The target was a fungal NAD(P)-binding protein: MASSIPVILCGRTEGIGAGVIEALKPEIEVIHFILTPEAGKNQIPALLKGDKNVLSDSGLGSKNYERTAEALLLGAGYSEEEIEEMREASKEVKGVPWLRPDTEKPAPPLGPEYGKALVARIKETMNGLAEKGEMGQDAVVWY

The starting binder was an antibody Fv: VH: QVQLVQSGAEVKKPGASVKVSCKAFGYTFTRSALHWVRQAPGQGLEWVGWILPYNGMINYAQKFQGRVTMTRDTSISTAYMELSRLRSDDTAVYYCARYDQGIFALDIWGQGTMVTVSS VL: DIQMTQSPSSVSASVGDRVTIACRASESVENVLNWYQQRPGKAPQLLIYAADKLQSGVPSRFSGSGSGTDFTLTINSLQPEDFATYYCQQTFYEPSTFGGGTKLEIK

Modelled complex:
């Protein structure tokens, strides 16, 4: 197995987050999970700077802080304003892609099939970024 | 403007079938699941199931397995719910409702279709 | 299946009153809990999603709170148009389930 891609996952529910984390393996390692925009404003910049002492409000994620996240993955449920606030708080750190769900794409209701659809779309998008050499760029990318 | 418009009221005999339609306006029909929810007179809301018009994927409440069929015609942005082997306790208003995947809720509801099952 | 229990089943109140309606889930649904208003003879309308987020166009006198298993809907300063039946719904687990409803009547 080649090395996984370390990421931060933001999601409004831990139950969905846990399923997504497991299904992203082995290709993608979620090192840290964030529930709230307030936590994101504080924790994302610290994590991207390589701070190994960031406290998590969640038991989710590998917490392998020897790795620095190469992307952020966001679930649904964050407003444009909340996303802008989190990005503004991180504007002074080295950029990574921020993957947001494209709600113009079809998806089943919340449940097992929803999670599978999101994981497939995330992996496809991350593979595309890697192929284009765009993993080091500060950008919002839609999955 | 976004809306869901349902077919008119139906009166049926026990043992018959009914097919209720739900036509979508003002949004991309294929991307959002449509839920069907019923309400017996004087009673609460009861979930029947959903269909994702994009690919026809369905999920039915166990109570209705074997009696309900949900379909759609994407060329006319219309979903259908057919309930067979009707009994008197199937008398209810049947609603279609759009599921918004960004908020995980039923944000747009049709006006409802009264189905009366009587001898 | 997740049972959703609403209380009270009915409440009488006057214009201007504050009313609180409770909804309890038989297992945690985290914050994936919605509230609907149904006026007599009308389809339900979404009021609140994600336990505490107001749907566009919903007056600020409505608020939701709670997480896990215990949720409340609060209506501050009741208006005449608020006399309706209110339903909670969880969409976290399939099958999605509704509470039994709370009818809010004019005192």
């Amino acid at each position: 197995m080649a090395s996984s891609i370390p990421v931060i996952l933001c999601g409004r529910t831990e139950g969905i987050g846990a399923g997504v984390i497991e299904a992203l393996k082995p290709e993608i390692e979620v090192i840290h999970f964030i529930l709230t925009p307030e936590a994101g404003k504080n924790q994302i910049p610290a994590l991207l700077k390589g701070d190994k002492n960031v406290l998590s409000d969640s038991g989710l994620g590998s917490k392998n802080y020897e790795r620095t996240a190469e992307a952020l993955l966001l679930g649904a449920g964050y407003s444009e304003e909340e996303i802008e606030e989190m990005r503004e708080a991180s504007k002074e750190v080295k950029g990574v892609p921020w993957l947001r769900p494209d709600t113009e794409k079809p998806a089943p209701p919340l449940g097992p099939e929803y999670g599978k659809a999101l994981v497939a779309r995330i992996k496809e998008t991350m593979n595309g970024l890697a192929e284009k050499g765009e993993m080091g760029q500060d950008a919002v990318v839609w999955y | 403007q976004v809306q869901l418009v349902q077919s008119g009221a139906e009166v049926k005999k026990p043992g018959a079938s009914v097919k209720v339609s739900c036509k979508a306006f003002g949004y991309t029909f294929t991307r959002s699941a449509l839920h069907w929810v019923r309400q017996a007179p004087g009673q609460g809301l009861e979930w029947v199931g959903w269909i994702l018009p994009y690919n026809g994927m369905i999920n039915y409440a166990q109570k209705f397995q074997g009696r309900v069929t949900m379909t759609r015609d994407t060329s006319i942005s219309t979903a259908y719910m057919e309930l067979s082997r009707l009994r008197s306790d199937d008398t209810a208003v049947y609603y279609c409702a759009r599921y918004d995947q960004g908020i995980f809720a039923l944000d747009i509801w049709g006006q409802g279709t009264m189905v009366t099952v009587s001898s | 299946d997740i049972q959703m229990t609403q209380s009270p089943s009915s409440v009488s109140a006057s214009v201007g009153d504050r009313v609180t309606i409770a909804c309890r889930a038989s297992e945690s649904v985290e914050n994936v809990l919605n509230w609907y208003q149904q006026r007599p003879g009308k389809a339900p309308q979404l009021l609140i999603y994600a336990a505490d987020k107001l749907q566009s166009g919903v007056p600020s006198r409505f608020s939701g709170s709670g997480s896990g298993t215990d949720f409340t809907l609060t209506i501050n300063s009741l208006q005449p148009e608020d006399f309706a039946t209110y339903y909670c719904q969880q969409t976290f687990y399939e099958p999605s389930t509704f509470g039994g409803g709370t009818k809010l009547e004019i005192k």

The site centred on a proline-rich target loop, T103 to L110, flanked by target residues R12 to I16, A76, G77, E82, E113 and Y114. The heavy chain lay along the loop, while the light chain met target L110 and the stretch around T13. Numbering is sequential along each chain and follows no antibody scheme. All structures and binding effects here were computed, not measured. Each mutant was made from the best design so far, called the reference, and compared with it.

## Mutant 1: light-chain 92

Light-chain F92→L replaced a CDR-L3 ring that rested against target T13. For this variant, predicted binding improved, and it became the reference. Leucine kept the T13 contact, heavy-chain F104 shifted from target Y114 to A76, and light-chain N31 lost its hydrogen bond to the target R12 backbone. The smaller hydrophobe may have let the interface settle more comfortably.

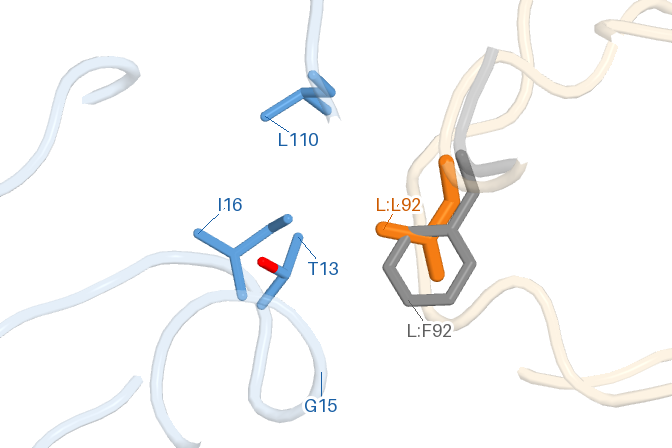
Light-chain F92→L, with the old side chain gray, the new one orange, and target T13, G15, I16 and L110 blue. The close-ups each come from a single predicted structure, whose polar contacts are dashed; the text goes by what most predictions agree on, which may be fewer bonds.

## Mutant 2: heavy-chain 35

Heavy-chain H35→I altered a CDR-H1 residue touching target P109. The substitution was computed to be binding-neutral and was not kept. Isoleucine only grazed the proline, suggesting that close contact here was dispensable.

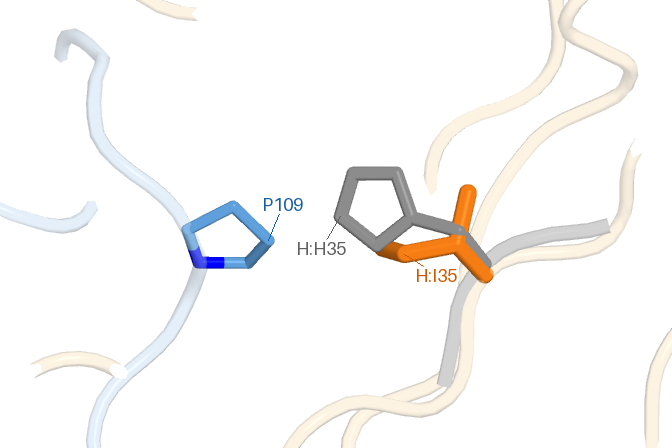
Heavy-chain H35→I beside target P109.

## Mutant 3: light-chain 96

The change was light-chain S96→T, at a CDR-L3 position with no lasting target contact. The modelled hold was neither tighter nor looser, and the reference stood. Threonine also stayed clear of the target, so its extra methyl group probably had little to engage.

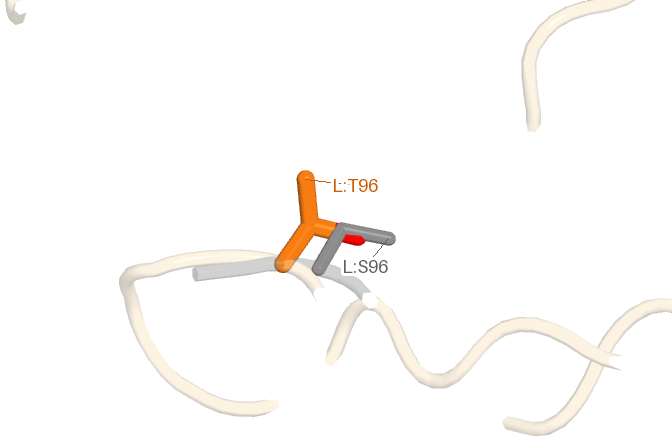
Light-chain S96→T, with no target residue near enough to draw.

## Mutant 4: heavy-chain 99, light-chain 30

Heavy-chain Y99→I + light-chain E30→Y replaced two hydrogen-bonding residues. Y99, in CDR-H3, lay against target P109 and bonded to the L110 backbone; E30, in CDR-L1, touched target T13 and E14 and bonded to the backbone of E14 and G15. Predicted binding deteriorated sharply, and the mutant was dropped. No reliable bound arrangement emerged. Loss of those hydrogen bonds was a plausible cause, though the two effects could not be separated.

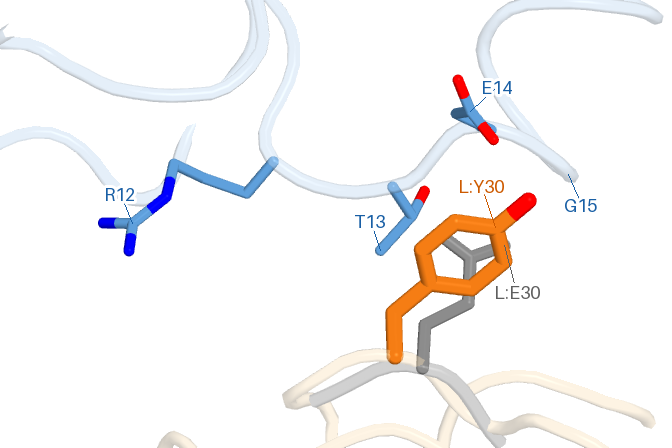
Light-chain E30→Y overlaid on the earlier design's pose, with target R12, T13, E14 and G15.

## Mutant 5: heavy-chain 102, light-chain 31

Heavy-chain G102→T + light-chain N31→S changed two marginal contacts: the CDR-H3 glycine brushed target A76, G77 and T103, and the CDR-L1 asparagine brushed R12 and T13. The pair was a predicted gain for binding and entered the reference. Threonine settled against target T103, while serine made no regular contact. Firmer packing may have helped, but neither substitution was tested alone.

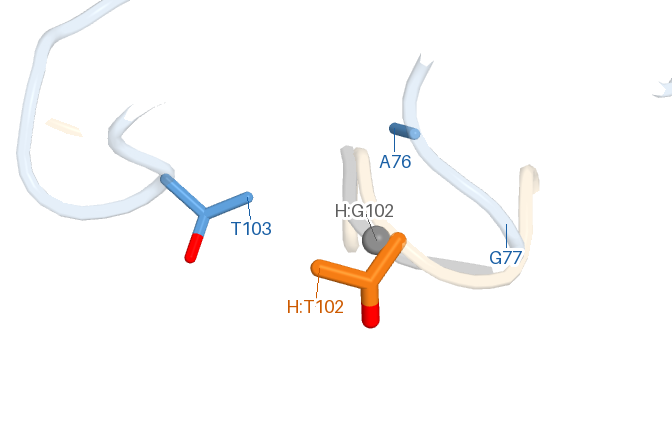
Heavy-chain G102→T with target A76, G77 and T103.

## Mutant 6: light-chain 92

Light-chain L92→K put a charge where leucine met target T13. The computed hold was much looser, so leucine stayed. Lysine left T13 and merely skimmed target L110, and light-chain E30 lost its bond to the target G15 backbone. Since both phenylalanine and leucine had packed there, the position appeared to need a nonpolar side chain.

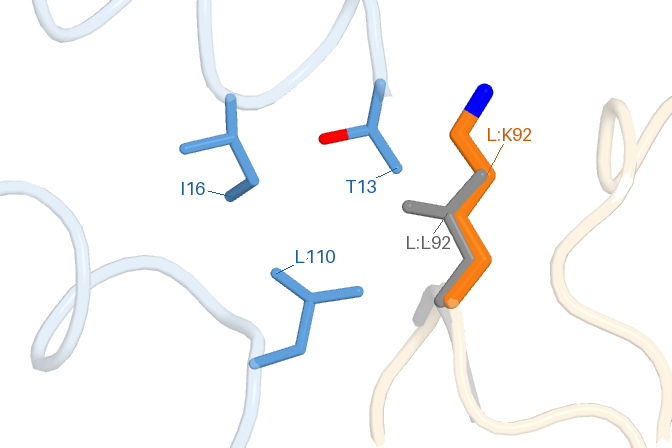
Light-chain L92→K with target T13, I16 and L110.

## Mutant 7: heavy-chain 33 and 57

Heavy-chain A33→W + M57→K changed a CDR-H1 alanine against target P109 and a CDR-H2 methionine against target P108 and E113. For this variant, binding was predicted to deteriorate greatly, and it was set aside. The antibody could not be placed with confidence. Tryptophan may have crowded the proline, or lysine may have replaced methionine's nonpolar surface poorly.

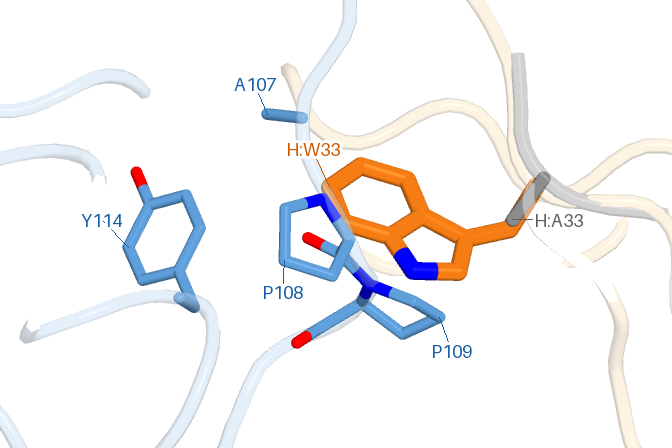
Heavy-chain A33→W overlaid on the earlier design's pose, with target A107, P108, P109 and Y114.

## Mutant 8: heavy-chain 100

Heavy-chain D100→S removed a CDR-H3 charge that had no persistent target contact. It was binding-neutral in the models and was not adopted. Serine likewise stayed off the target, which probably explained the indifference.

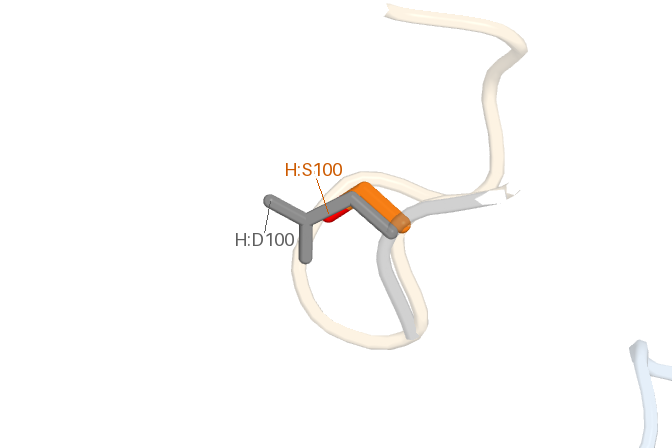
Heavy-chain D100→S, with no target residue close enough to show.

## Mutant 9: heavy-chain 52 and 54

Heavy-chain L52→N + Y54→W altered CDR-H2, where leucine covered target A107 and P108 and tyrosine covered P106. The expected hold was far looser, and the reference stood. The complex was too uncertain to assign contacts. A polar amide may have suited this nonpolar stretch poorly, or the larger ring may not have fitted.

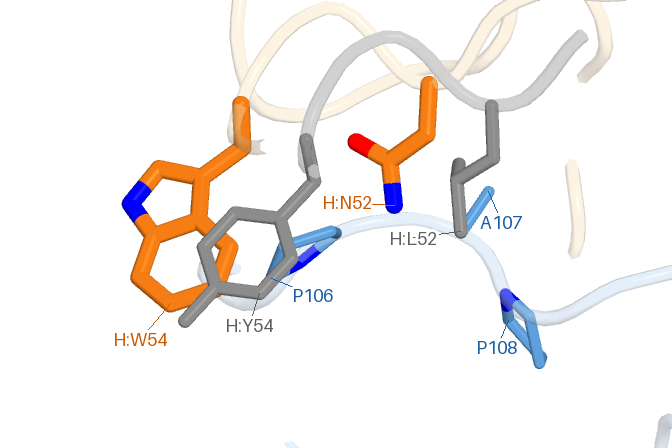
Heavy-chain L52→N + Y54→W with target P106, A107 and P108.

## Mutant 10: heavy-chain 54

Heavy-chain Y54→F removed the hydroxyl from the ring on target P106. Predicted binding persisted essentially unchanged, and tyrosine was retained. Phenylalanine made the same contact, implying that the ring did the work, as is common when aromatic residues meet proline.

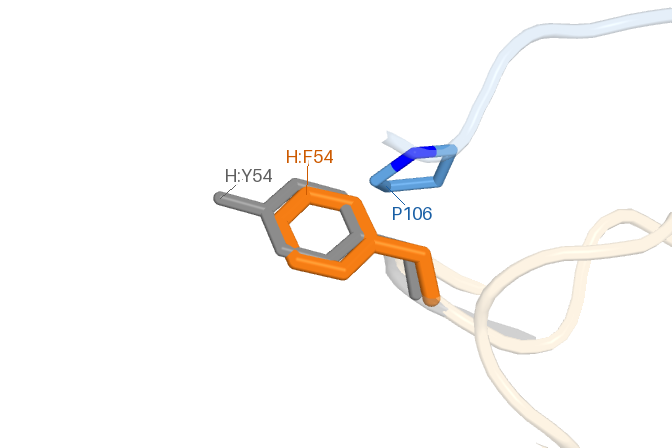
Heavy-chain Y54→F beside target P106.

## Mutant 11: heavy-chain 102, light-chain 94

Heavy-chain T102→R + light-chain E94→V replaced the threonine on target T103 and a CDR-L3 glutamate that grazed target L110. Together they were a computed gain for binding and were carried forward. Arginine still met T103, valine still only grazed L110, and heavy-chain F104 gained contact with target G77. These small differences did not reveal which substitution helped, or why.

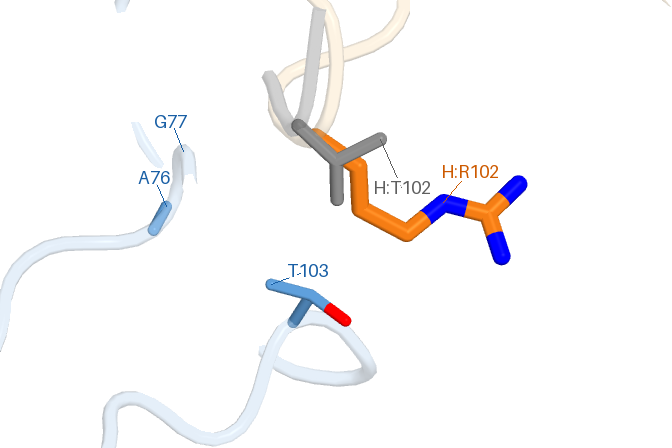
Heavy-chain T102→R with target A76, G77 and T103.

## Mutant 12: heavy-chain 99

Heavy-chain Y99→L replaced the tyrosine that touched target P109 and bonded to the L110 backbone. The modelled hold was looser, so tyrosine stayed. Leucine reached P109 but could not form the hydrogen bond, a likely source of the loss. Heavy-chain M57 also left target P108, and heavy-chain F104 traded target G77 for Y114.

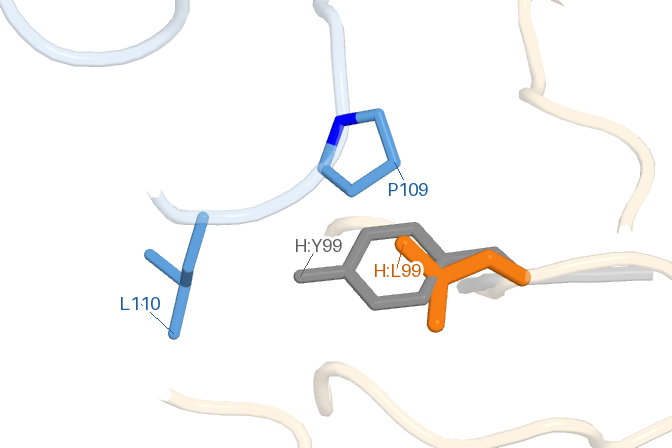
Heavy-chain Y99→L with target P109 and L110.

## Mutant 13: heavy-chain 52, light-chain 30

Heavy-chain L52→G + light-chain E30→D removed the side chain on target A107 and P108 and shortened the one bonded to target E14 and G15. For this variant, predicted binding deteriorated steeply, and neither substitution was kept. Glycine made no stable contact, and aspartate only brushed target T13 to G15. Both seemed too short for their partners, although their shares of the loss were unknown.

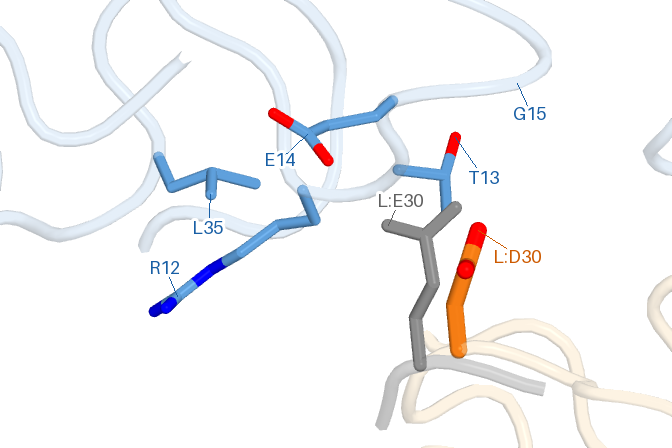
Light-chain E30→D with target R12, T13, E14, G15 and L35.

## Mutant 14: heavy-chain 52 and 99

Heavy-chain L52→I + Y99→F reshaped the side chain on target A107 and P108 and removed the hydroxyl bonded to target L110. The pair was a large predicted loss for binding and was discarded. Isoleucine moved to target P109, and phenylalanine lay against L110 without the bond. Heavy-chain W50 and M57 left target P108, gaining L110 and P109 respectively, and heavy-chain A33 lost P109. Even conservative substitutions had apparently shifted the antibody along the loop.

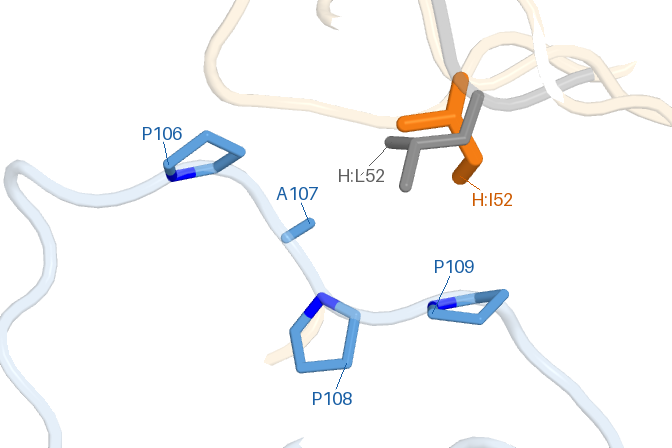
Heavy-chain L52→I with target P106, A107, P108 and P109.

## Mutant 15: heavy-chain 58 and 100

Heavy-chain I58→T + D100→S changed residues in CDR-H2 and CDR-H3 that lacked regular target contacts. The predicted hold was looser, and the reference remained. Neither new residue engaged the target, but heavy-chain M57 lost target P108, while light-chain K53 gained a salt bridge to target E82. I58→T may have unsettled its neighbour M57, though D100→S had been neutral alone only in an earlier reference and could not be ruled out.

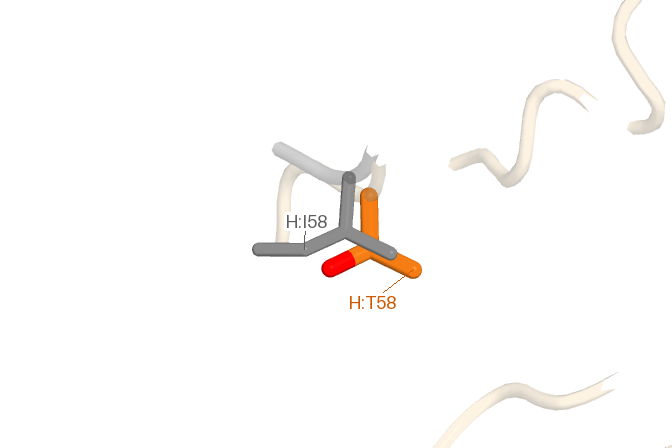
Heavy-chain I58→T, with no target residue near enough to appear.

## Mutant 16: heavy-chain 33 and 54

Heavy-chain A33→M + Y54→L enlarged the residue on target P109 and removed the ring on target P106. Binding was expected to deteriorate severely, and the mutant was not pursued. Modelling gave no dependable placement. Crowding at heavy-chain position 33 would fit mutant 7 as well, but loss of the aromatic ring could also have contributed.

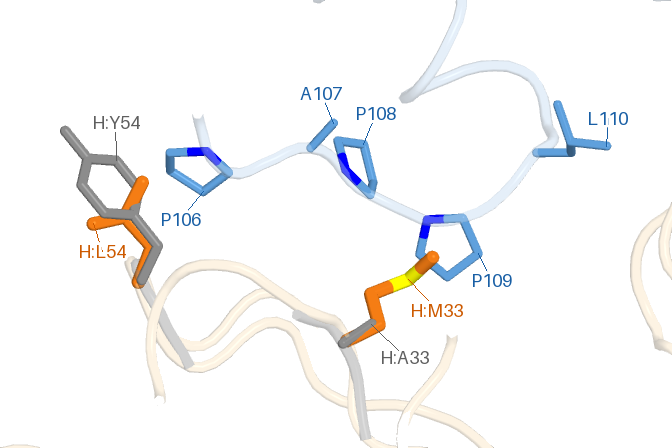
Heavy-chain A33→M + Y54→L overlaid on the earlier design's pose, with target P106 to L110.

## Mutant 17: heavy-chain 57 and 102

Heavy-chain M57→L + R102→I replaced the methionine spanning target P108 and E113 and the arginine on target T103. This was a computed loss for binding, leaving the reference unchanged. Leucine kept only E113, while isoleucine kept T103 and added a backbone-to-backbone hydrogen bond with target G77. Losing the proline contact or arginine's charge may have outweighed that bond.

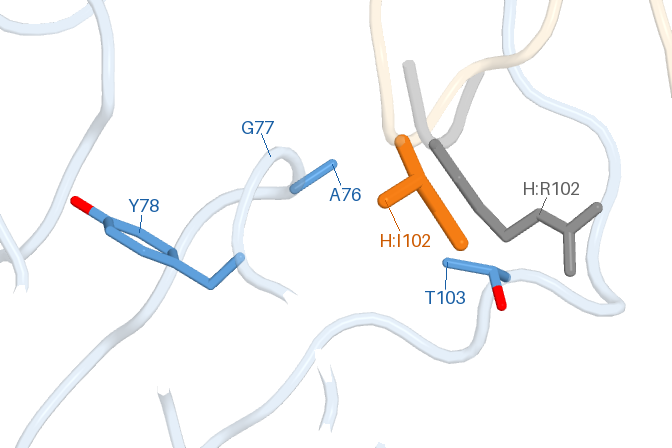
Heavy-chain R102→I with target A76, G77, Y78 and T103.

## The resulting design

The best design overall was mutant 11: VH: QVQLVQSGAEVKKPGASVKVSCKAFGYTFTRSALHWVRQAPGQGLEWVGWILPYNGMINYAQKFQGRVTMTRDTSISTAYMELSRLRSDDTAVYYCARYDQRIFALDIWGQGTMVTVSS VL: DIQMTQSPSSVSASVGDRVTIACRASESVESVLNWYQQRPGKAPQLLIYAADKLQSGVPSRFSGSGSGTDFTLTINSLQPEDFATYYCQQTLYVPSTFGGGTKLEIK

It carried heavy-chain G102→R and light-chain N31→S + F92→L + E94→V. Its predicted binding was far better than that of the starting antibody, and its interface was modelled with confidence.

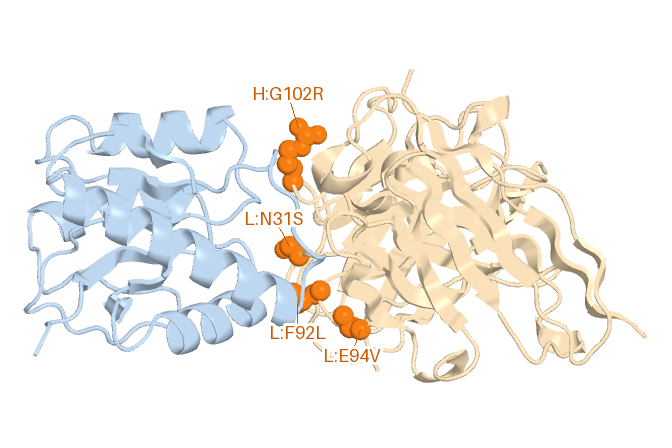
The whole final complex, with the target pale blue, the binder pale orange and side chains that differ from the start as orange spheres.

The predictions favored a close-fitting nonpolar surface along the target's proline-rich loop. On the heavy chain, this meant a small residue at 33, tryptophan at 50, leucine at 52, tyrosine or phenylalanine at 54 and methionine at 57. Hydrogen bonds to the target backbone appeared to anchor that surface, calling for tyrosine's hydroxyl at heavy-chain 99 and glutamate's reach at light-chain 30. Heavy-chain R31 paired with target E104, Q101 bonded to the loop backbone, and F104 joined light-chain V32 against target L110, although these four, like heavy-chain W50, were never varied.

Around this core, the models preferred leucine at light-chain 92, and arginine at heavy-chain 102 in company with light-chain S31 and V94. They disfavored lysine at light-chain 92 and loss of the heavy-chain Y99 hydrogen bond. On the weaker evidence of paired substitutions, they also argued against adding bulk at heavy-chain 33, replacing heavy-chain L52 or M57, and shortening or replacing light-chain E30.